Designing a minibinder against Cmr5

A binder at this site on Cmr5, a CRISPR type III-B protein from Chloroflexota, has to cover a mixed helical surface, where glycine and alanine lie among larger hydrophobic, polar and charged side chains. Covering it displaces water, which favors nonpolar contact but costs energy wherever a charge is left without a partner. All structures and outcomes here are model predictions, plausible but untested by experiment.

The target sequence is MATIRQTLEQERASSAWRDIETVTNDQQQKKYGTLARKLPTMIQMNGLGTTLAFLMAKGKSKSDDGHTLIFNHLSKWVLSKIEPAGKYKDLMVLVRNVETDVYRRATTEAIEYGIWLKRYVEAKDWGSADGDDSP

The 79-residue starting binder is RRRRIRRILRAFRRLLRKADEGDRDELFIYFLRKIIKIFDDDDDDGDDDFRFFMAIIRFMWDRFIRIVRERRRRRRRRR

Predicted starting complex, target first:
């Protein structure tokens, strides 16, 4: 029991680190960082579906936008854990089509993963509200 | 901008109720894109604008999901 829980947390941490490493553009690191710092709370306060719709709206389908990157990172991870058979193309499709129990599990997983994304962007000092004092 | 948003949301509610399951998904995405277009140049951190935008998205999501769940229950009862 404890071994399975440790393994999942280790997988979250490893996957989140890899996601963070894909964000290489400085401006998008700032956007991504600001978003990731707020992400767990946004999901908790507004729900998973509303949060996903927000990310889609602000990302404007631009593949290199920080909002789109977070949407894709959440989608890939949560789908891999909640629907590994690959039935849904992204997390927005999943949340429209599942019963409440699956929706709740997806929400919990998205929050837990978002906490790791937040930790990593804080450690890298990305996207603070005021920006960095530039060297 | 508020008048355009109200018109979009009124049409959204009306058409969403009339639609089949397949059309309903397309209508949700269509109207979400309409709202996105109204806010599409807004990349700032203004708290009032952000809260307003989130409230609209939440309203649309709650209406959409309620109808999806109601129609699923009706189909189960008819079987």
């Amino acid at each position: 029991m404890a071994t399975i829980r440790q393994t999942l947390e280790q997988e979250r941490a490893s996957s989140a680190w890899r996601d963070i490493e894909t964000v290489t553009n400085d401006q998008q690191q700032k956007k991504y960082g600001t978003l990731a710092r707020k992400l767990p709370t946004m999901i908790q306060m507004n729900g998973l579906g509303t949060t996903l719709a927000f990310l889609m709206a602000k990302g404007k389908s631009k593949s290199d936008d920080g909002h789109t990157l977070i949407f894709n990172h959440l989608s890939k991870w949560v789908l891999s854990k909640i629907e590994p058979a690959g039935k849904y193309k992204d997390l927005m499709v999943l949340v429209r089509n599942v019963e409440t129990d699956v929706y709740r599990r997806a929400t919990t997983e998205a929050i837990e993963y978002g906490i790791w994304l937040k930790r990593y962007v804080e450690a890298k000092d990305w996207g603070s509200a005021d920006g960095d004092d530039s060297p | 901008r508020r008048r355009r948003i109200r018109r979009i949301l009124r049409a959204f509610r009306r058409l969403l109720r009339k639609a089949d399951e397949g059309d309903r998904d397309e209508l949700f995405i269509y109207f979400l894109r309409k709202i996105i277009k109204i806010f599409d140049d807004d990349d700032d951190d203004g708290d009032d604008d952000f809260r307003f935008f989130m409230a609209i998205i939440r309203f649309m999501w709650d209406r959409f999901i309620r109808i999806v769940r109601e129609r699923r229950r009706r189909r189960r009862r008819r079987r």

The binder presents its second and third helices to the target. Each round modifies the reference, the best design so far, and substitutions carry forward only when a variant replaces it.

Round 1 makes D41->T + I57->H. D41 has no stable target contact, while I57 in helix 3 rests on target T50 and A53. Predicted binding is weaker. The variant cannot be placed reliably, perhaps because polar histidine suits this patch poorly.

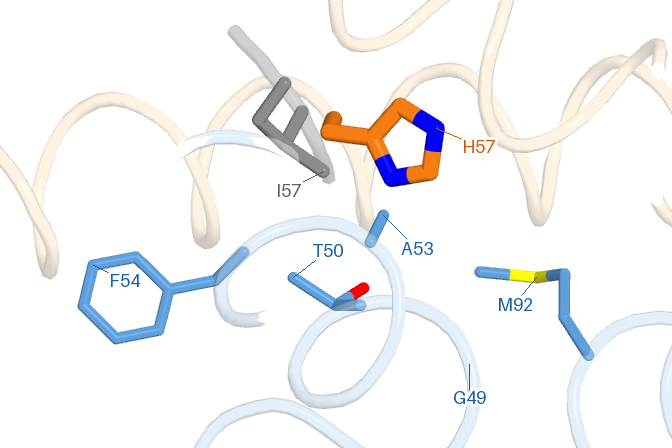
I57->H overlaid on the earlier pose, with the old side chain gray, the new one orange and target residues, including T50 and A53, blue. Each close-up shows one of several predicted models, with close polar atoms joined by dashes; the text counts only contacts that most of the models share.

Round 2 combines F28->M + D40->L + R76->F. F28 grazes target R96, D40 lies against target K60, and R76 forms a salt bridge with target E99. The set is expected to reduce affinity. L40 only brushes target K58, and M28 and F76 find no lasting partner. Losing two complementary charges is a likely cause.

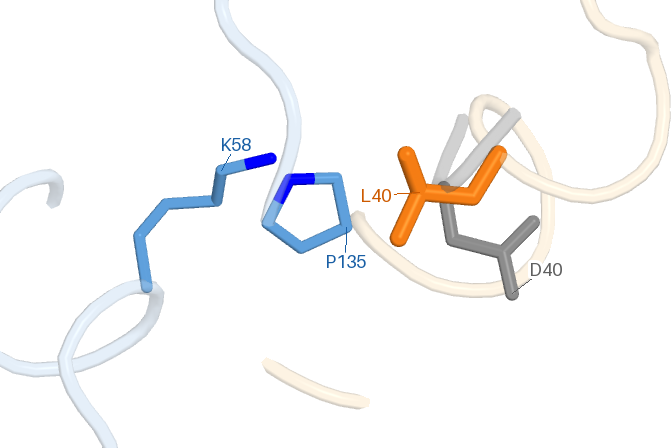
D40->L near target K58 and P135, with the old binder overlaid on the new pose.

Round 3 tries D42->E + W61->Q. Loop residue D42 has no regular partner, whereas W61 in helix 3 covers target G49, V95 and R96. The pair is predicted to impair binding severely. No dependable complex emerges, plausibly because glutamine cannot replace a broad ring over the space that glycine leaves.

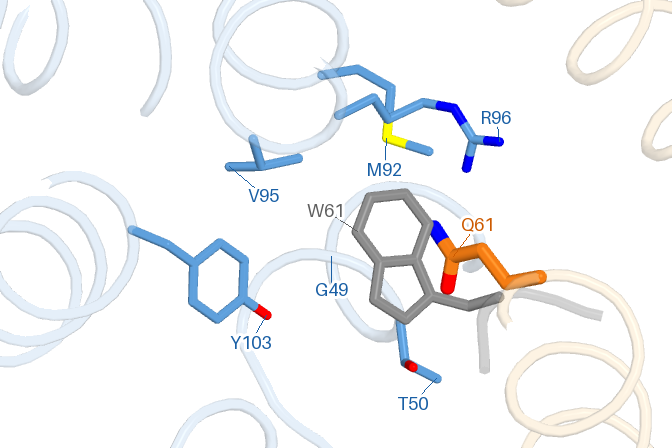
W61->Q with target G49, V95 and R96.

Round 4 introduces I36->V + D42->S + R58->L. I36 in helix 2 meets target A57, D42 is free, and R58 skims target N46 and T50. Predicted binding is much weaker. The docking is uncertain, and the three effects cannot be separated, although leucine may be ill suited to those polar neighbors.

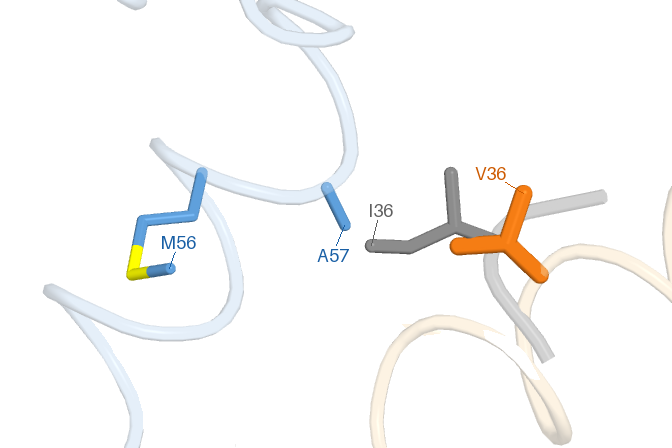
I36->V overlaid on the earlier pose, beside target M56 and A57.

Round 5 makes I36->L + I65->W. I36 sits on target A57, and I65 lightly touches target V95 and R96. This is expected to reduce affinity sharply. No clear binding mode remains, and either altered branching or the bulky indole could disturb the fit.

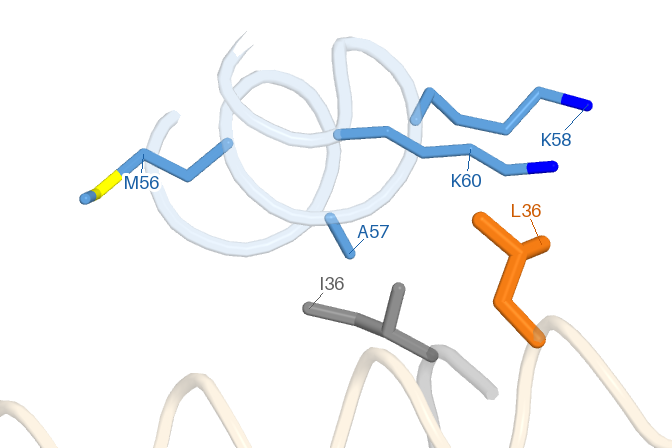
I36->L near target M56, A57, K58 and K60.

Round 6 tests D41->M + I57->M, changing the uninvolved aspartate and the isoleucine on target T50 and A53. Predicted binding is essentially unchanged, so the reference stays. M41 remains unengaged, and M57 contacts target A53 and F54, suggesting that this position tolerates another nonpolar shape.

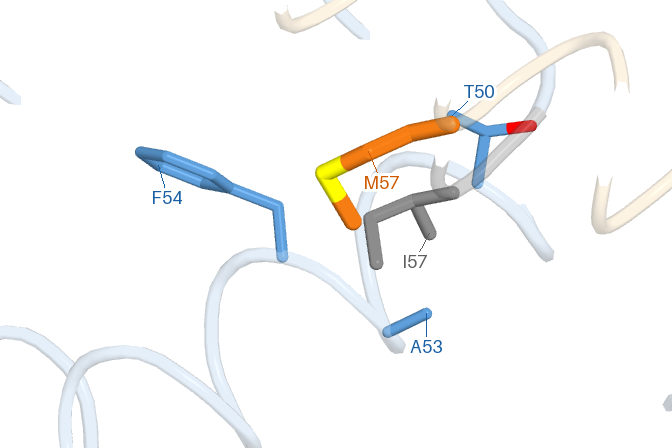
I57->M with target T50, A53 and F54.

Round 7 alters helix 3 with F53->W + R69->L + R72->F. F53 lies across target F54, A57 and K58, R69 grazes target T100, and R72 pairs with target E99. The combination is predicted to impair binding greatly. Its placement is unresolved, with a crowded ring and a lost salt bridge both possible causes.

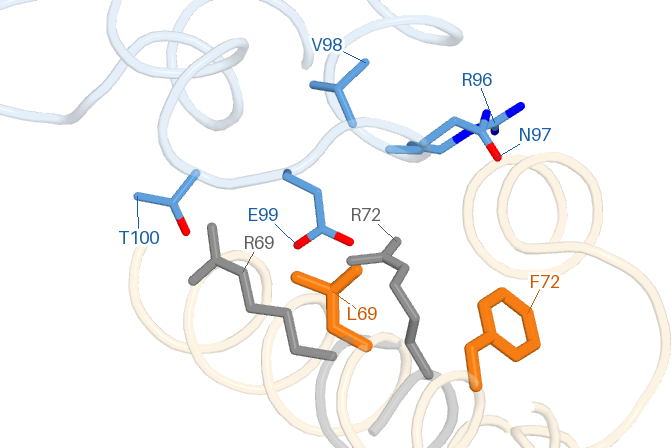
R69->L + R72->F overlaid on the earlier pose, near target E99 and T100.

Round 8 brings F28->P + L32->M + D42->S. F28 just reaches target R96, L32 rests on target A53, and D42 has no partner. Predicted binding is far weaker. There is no trustworthy pose to inspect, but proline within helix 2 may disrupt its backbone hydrogen bonds.

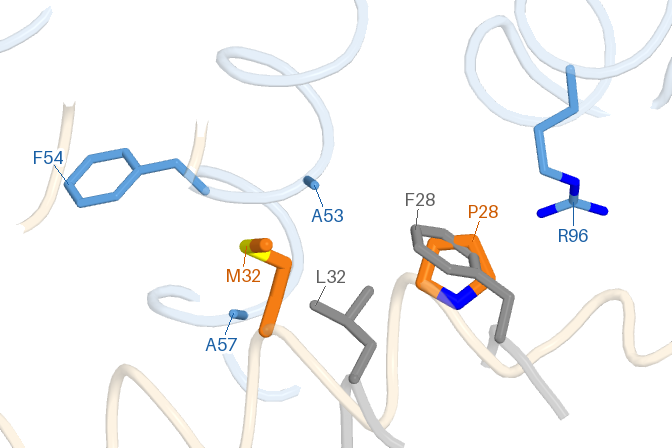
F28->P + L32->M near target A53, A57 and R96.

Round 9 makes L32->V + R58->K. L32 contacts target A53, and R58 only skims target N46 and T50. The pair is expected to enhance affinity greatly, and the variant becomes the reference. V32 now meets target A57, binder K58 settles on target T50, and binder I29 gains contact with target M56. Smaller side chains may let the helices seat better, though neither substitution is tested alone.

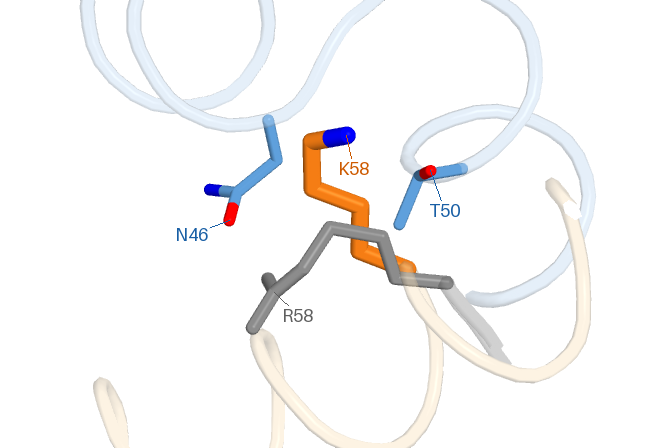
R58->K beside target N46 and T50.

Round 10 tries M54->R + R72->K. M54 nestles against target M42, N46 and F54, while R72 hydrogen-bonds to the target R96 backbone and pairs with target E99. Predicted binding is much weaker. The complex is poorly defined. Arginine probably brings charge into a largely nonpolar patch, and lysine may not sustain both interactions of R72.

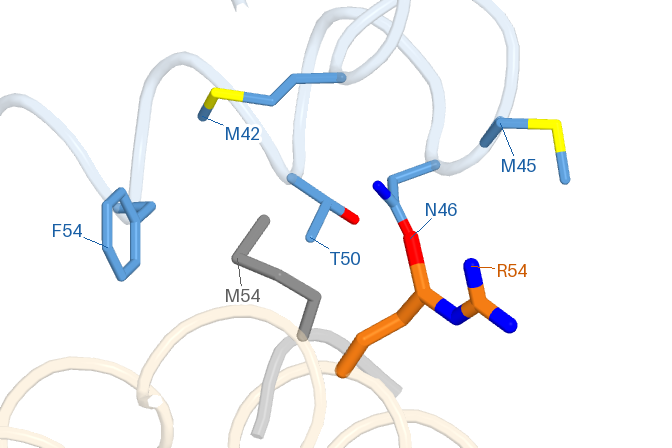
M54->R with target M42, N46 and F54.

Round 11 combines I57->K + K58->R + R72->H. Binder I57 and K58 both touch target T50, and R72 holds target R96 and E99. This is expected to reduce affinity substantially. No reliable arrangement is found, and burying a charge at 57 or losing the reach of R72 could each contribute.

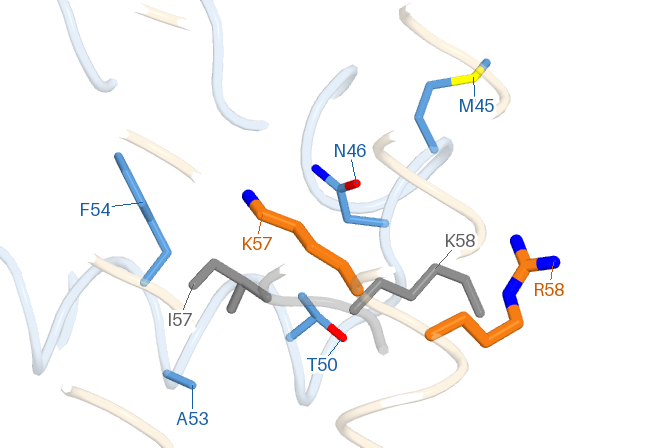
I57->K + K58->R near target N46, T50 and F54.

Round 12 introduces I29->M + W61->F. I29 touches target M56, and W61 covers target G49, T50, M92 and V95. The pair is predicted to improve binding markedly, giving a new reference. M29 spans target A53, M56 and A57, and F61 keeps the tryptophan's partners. Binder F28 also gains target M92, and V32 gains target A53. Flexible methionine and a smaller ring may together let helix 2 fit more closely.

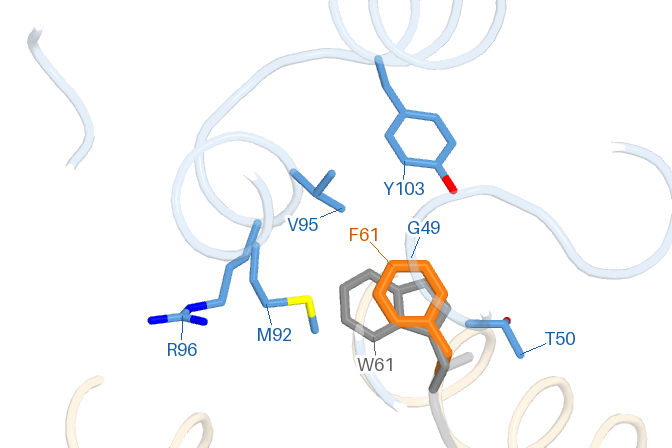
W61->F with target G49, T50, M92 and V95.

Round 13 makes K18->R + I65->M. K18 in helix 1 has no stable target contact, and I65 leans on target R96. Predicted binding is about the same, and the reference stands. R18 stays uninvolved and M65 keeps the R96 contact, apparently an adequate replacement, although binder F50 loses target P135.

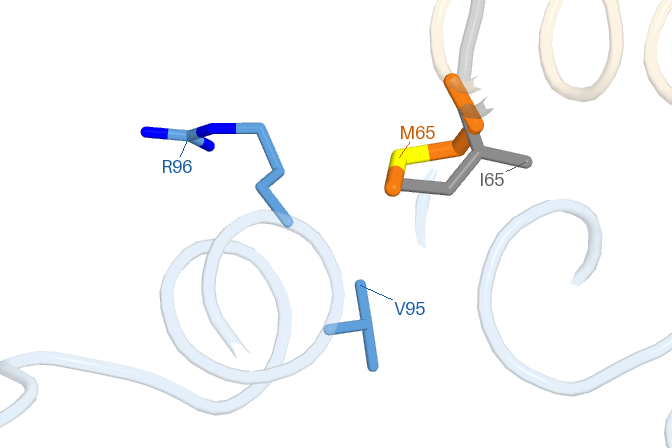
I65->M beside target V95 and R96.

Round 14 tests F61->Q + R72->Q + R76->K. F61 covers the patch around target G49, R72 bonds to the target R96 backbone, and R76 pairs with target E99. The set is predicted to impair binding heavily. As in round 3, glutamine at 61 accompanies an unresolved complex, suggesting a need for the ring without isolating it.

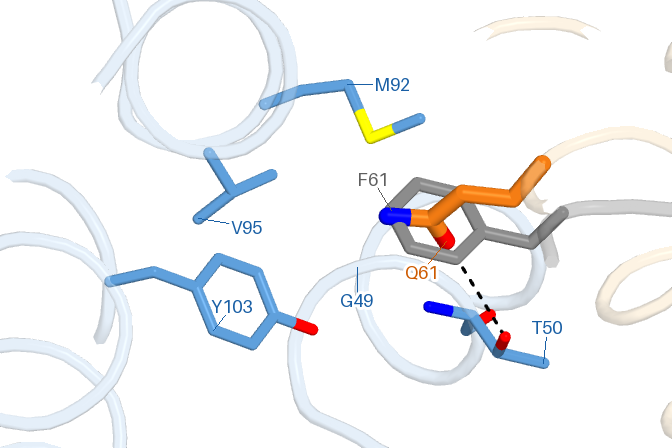
F61->Q with target G49, M92 and V95.

Round 15 lengthens two acids with D23->E + D40->E. D23 has no regular partner, and D40 forms a salt bridge with target K58. Predicted binding is far weaker. E40 bridges target K58 and K60, and binder F53 gains target F54, but M29 and V32 lose target A53 and I36 loses target F54. The extra ion pair seems not to compensate for looser helix 2 packing.

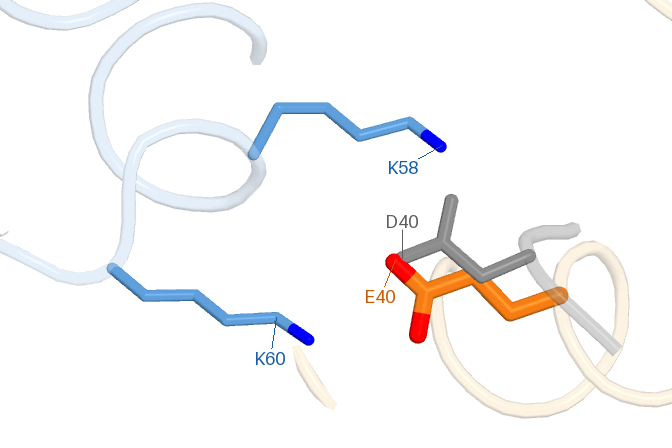
D40->E near target K58 and K60.

Round 16 combines I8->T + D47->E + I65->M. I8 in helix 1 lies outside the interface, D47 grazes target K38, and I65 contacts target R96. This is expected to reduce affinity strongly. T8 and E47 have no steady partners, M65 keeps R96, and the packing shifts of round 15 recur. The local contacts do not explain this, but since M65 was tolerated earlier, threonine might be unsettling the binder's fold.

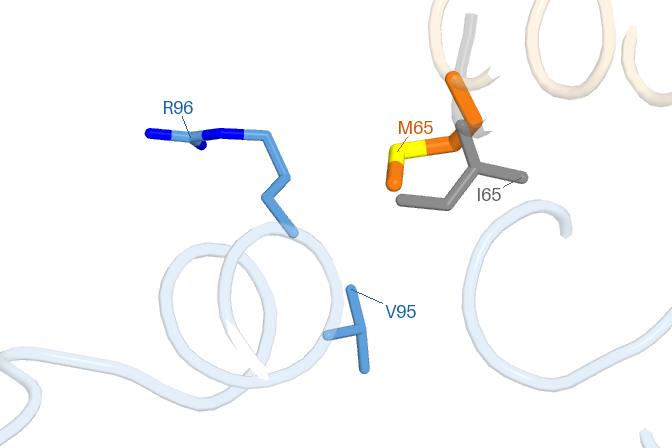
I65->M with target V95 and R96.

Round 17 makes D25->P + I36->V + D45->Q. D25 forms a salt bridge with target R96, I36 touches target F54, A57 and K58, and loop residue D45 brushes target S134. Predicted binding is stronger, and this variant becomes the reference. P25 rests on R96 without the ion pair, V36 keeps target A57 and K58, and Q45 hydrogen-bonds to S134. That bond may help, as may proline near the start of helix 2. Valine at 36 also appeared in round 4, so that loss probably reflects its companions or the earlier background.

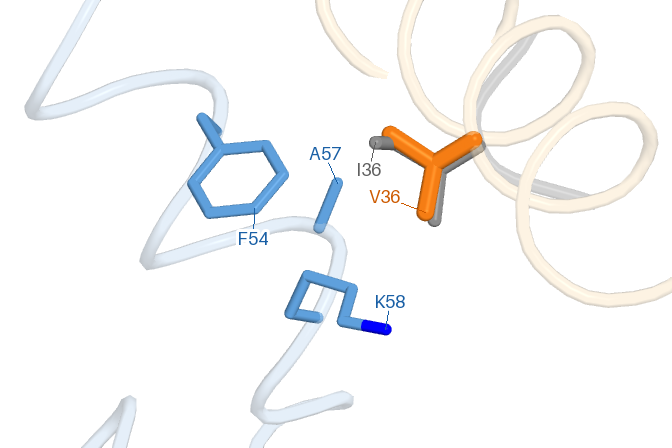
I36->V beside target F54, A57 and K58.

The best design overall comes from round 17 and carries D25->P + I29->M + L32->V + I36->V + D45->Q + R58->K + W61->F. Its modelled interface is confident, and its predicted binding is far stronger than that of the starting binder.

Its sequence is RRRRIRRILRAFRRLLRKADEGDRPELFMYFVRKIVKIFDDDDDQGDDDFRFFMAIIKFMFDRFIRIVRERRRRRRRRR

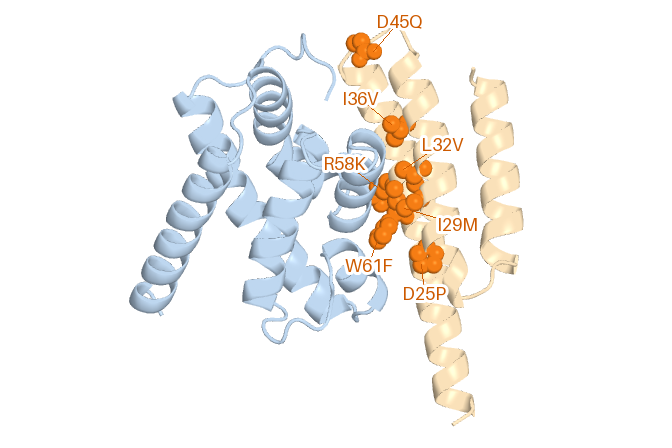
The final complex, with the target pale blue, the binder pale orange and the substituted side chains as orange spheres.

The predictions favor a closely fitted nonpolar center. On helix 2, F28, M29 and compact valines at 32 and 36 cover the surface around target A53, M56, A57 and M92. On helix 3, the favored set is phenylalanine at 61 over target G49 and V95, isoleucine or methionine at 57, and hydrophobic F50 and M54 against target F54. Around this center, binder K58 lies on target N46 and T50, D40 pairs with target K58, Q45 bonds to target S134, and arginines at 72 and 76 engage target E99.

Because the substitutions come in groups, the cautions are inferences. The predictions argue against polar or charged residues at 54, 57 and 61, against removing the peripheral charge pairs, and against proline deeper in helix 2. They also disfavor gaining a salt bridge at the expense of packing on target A53.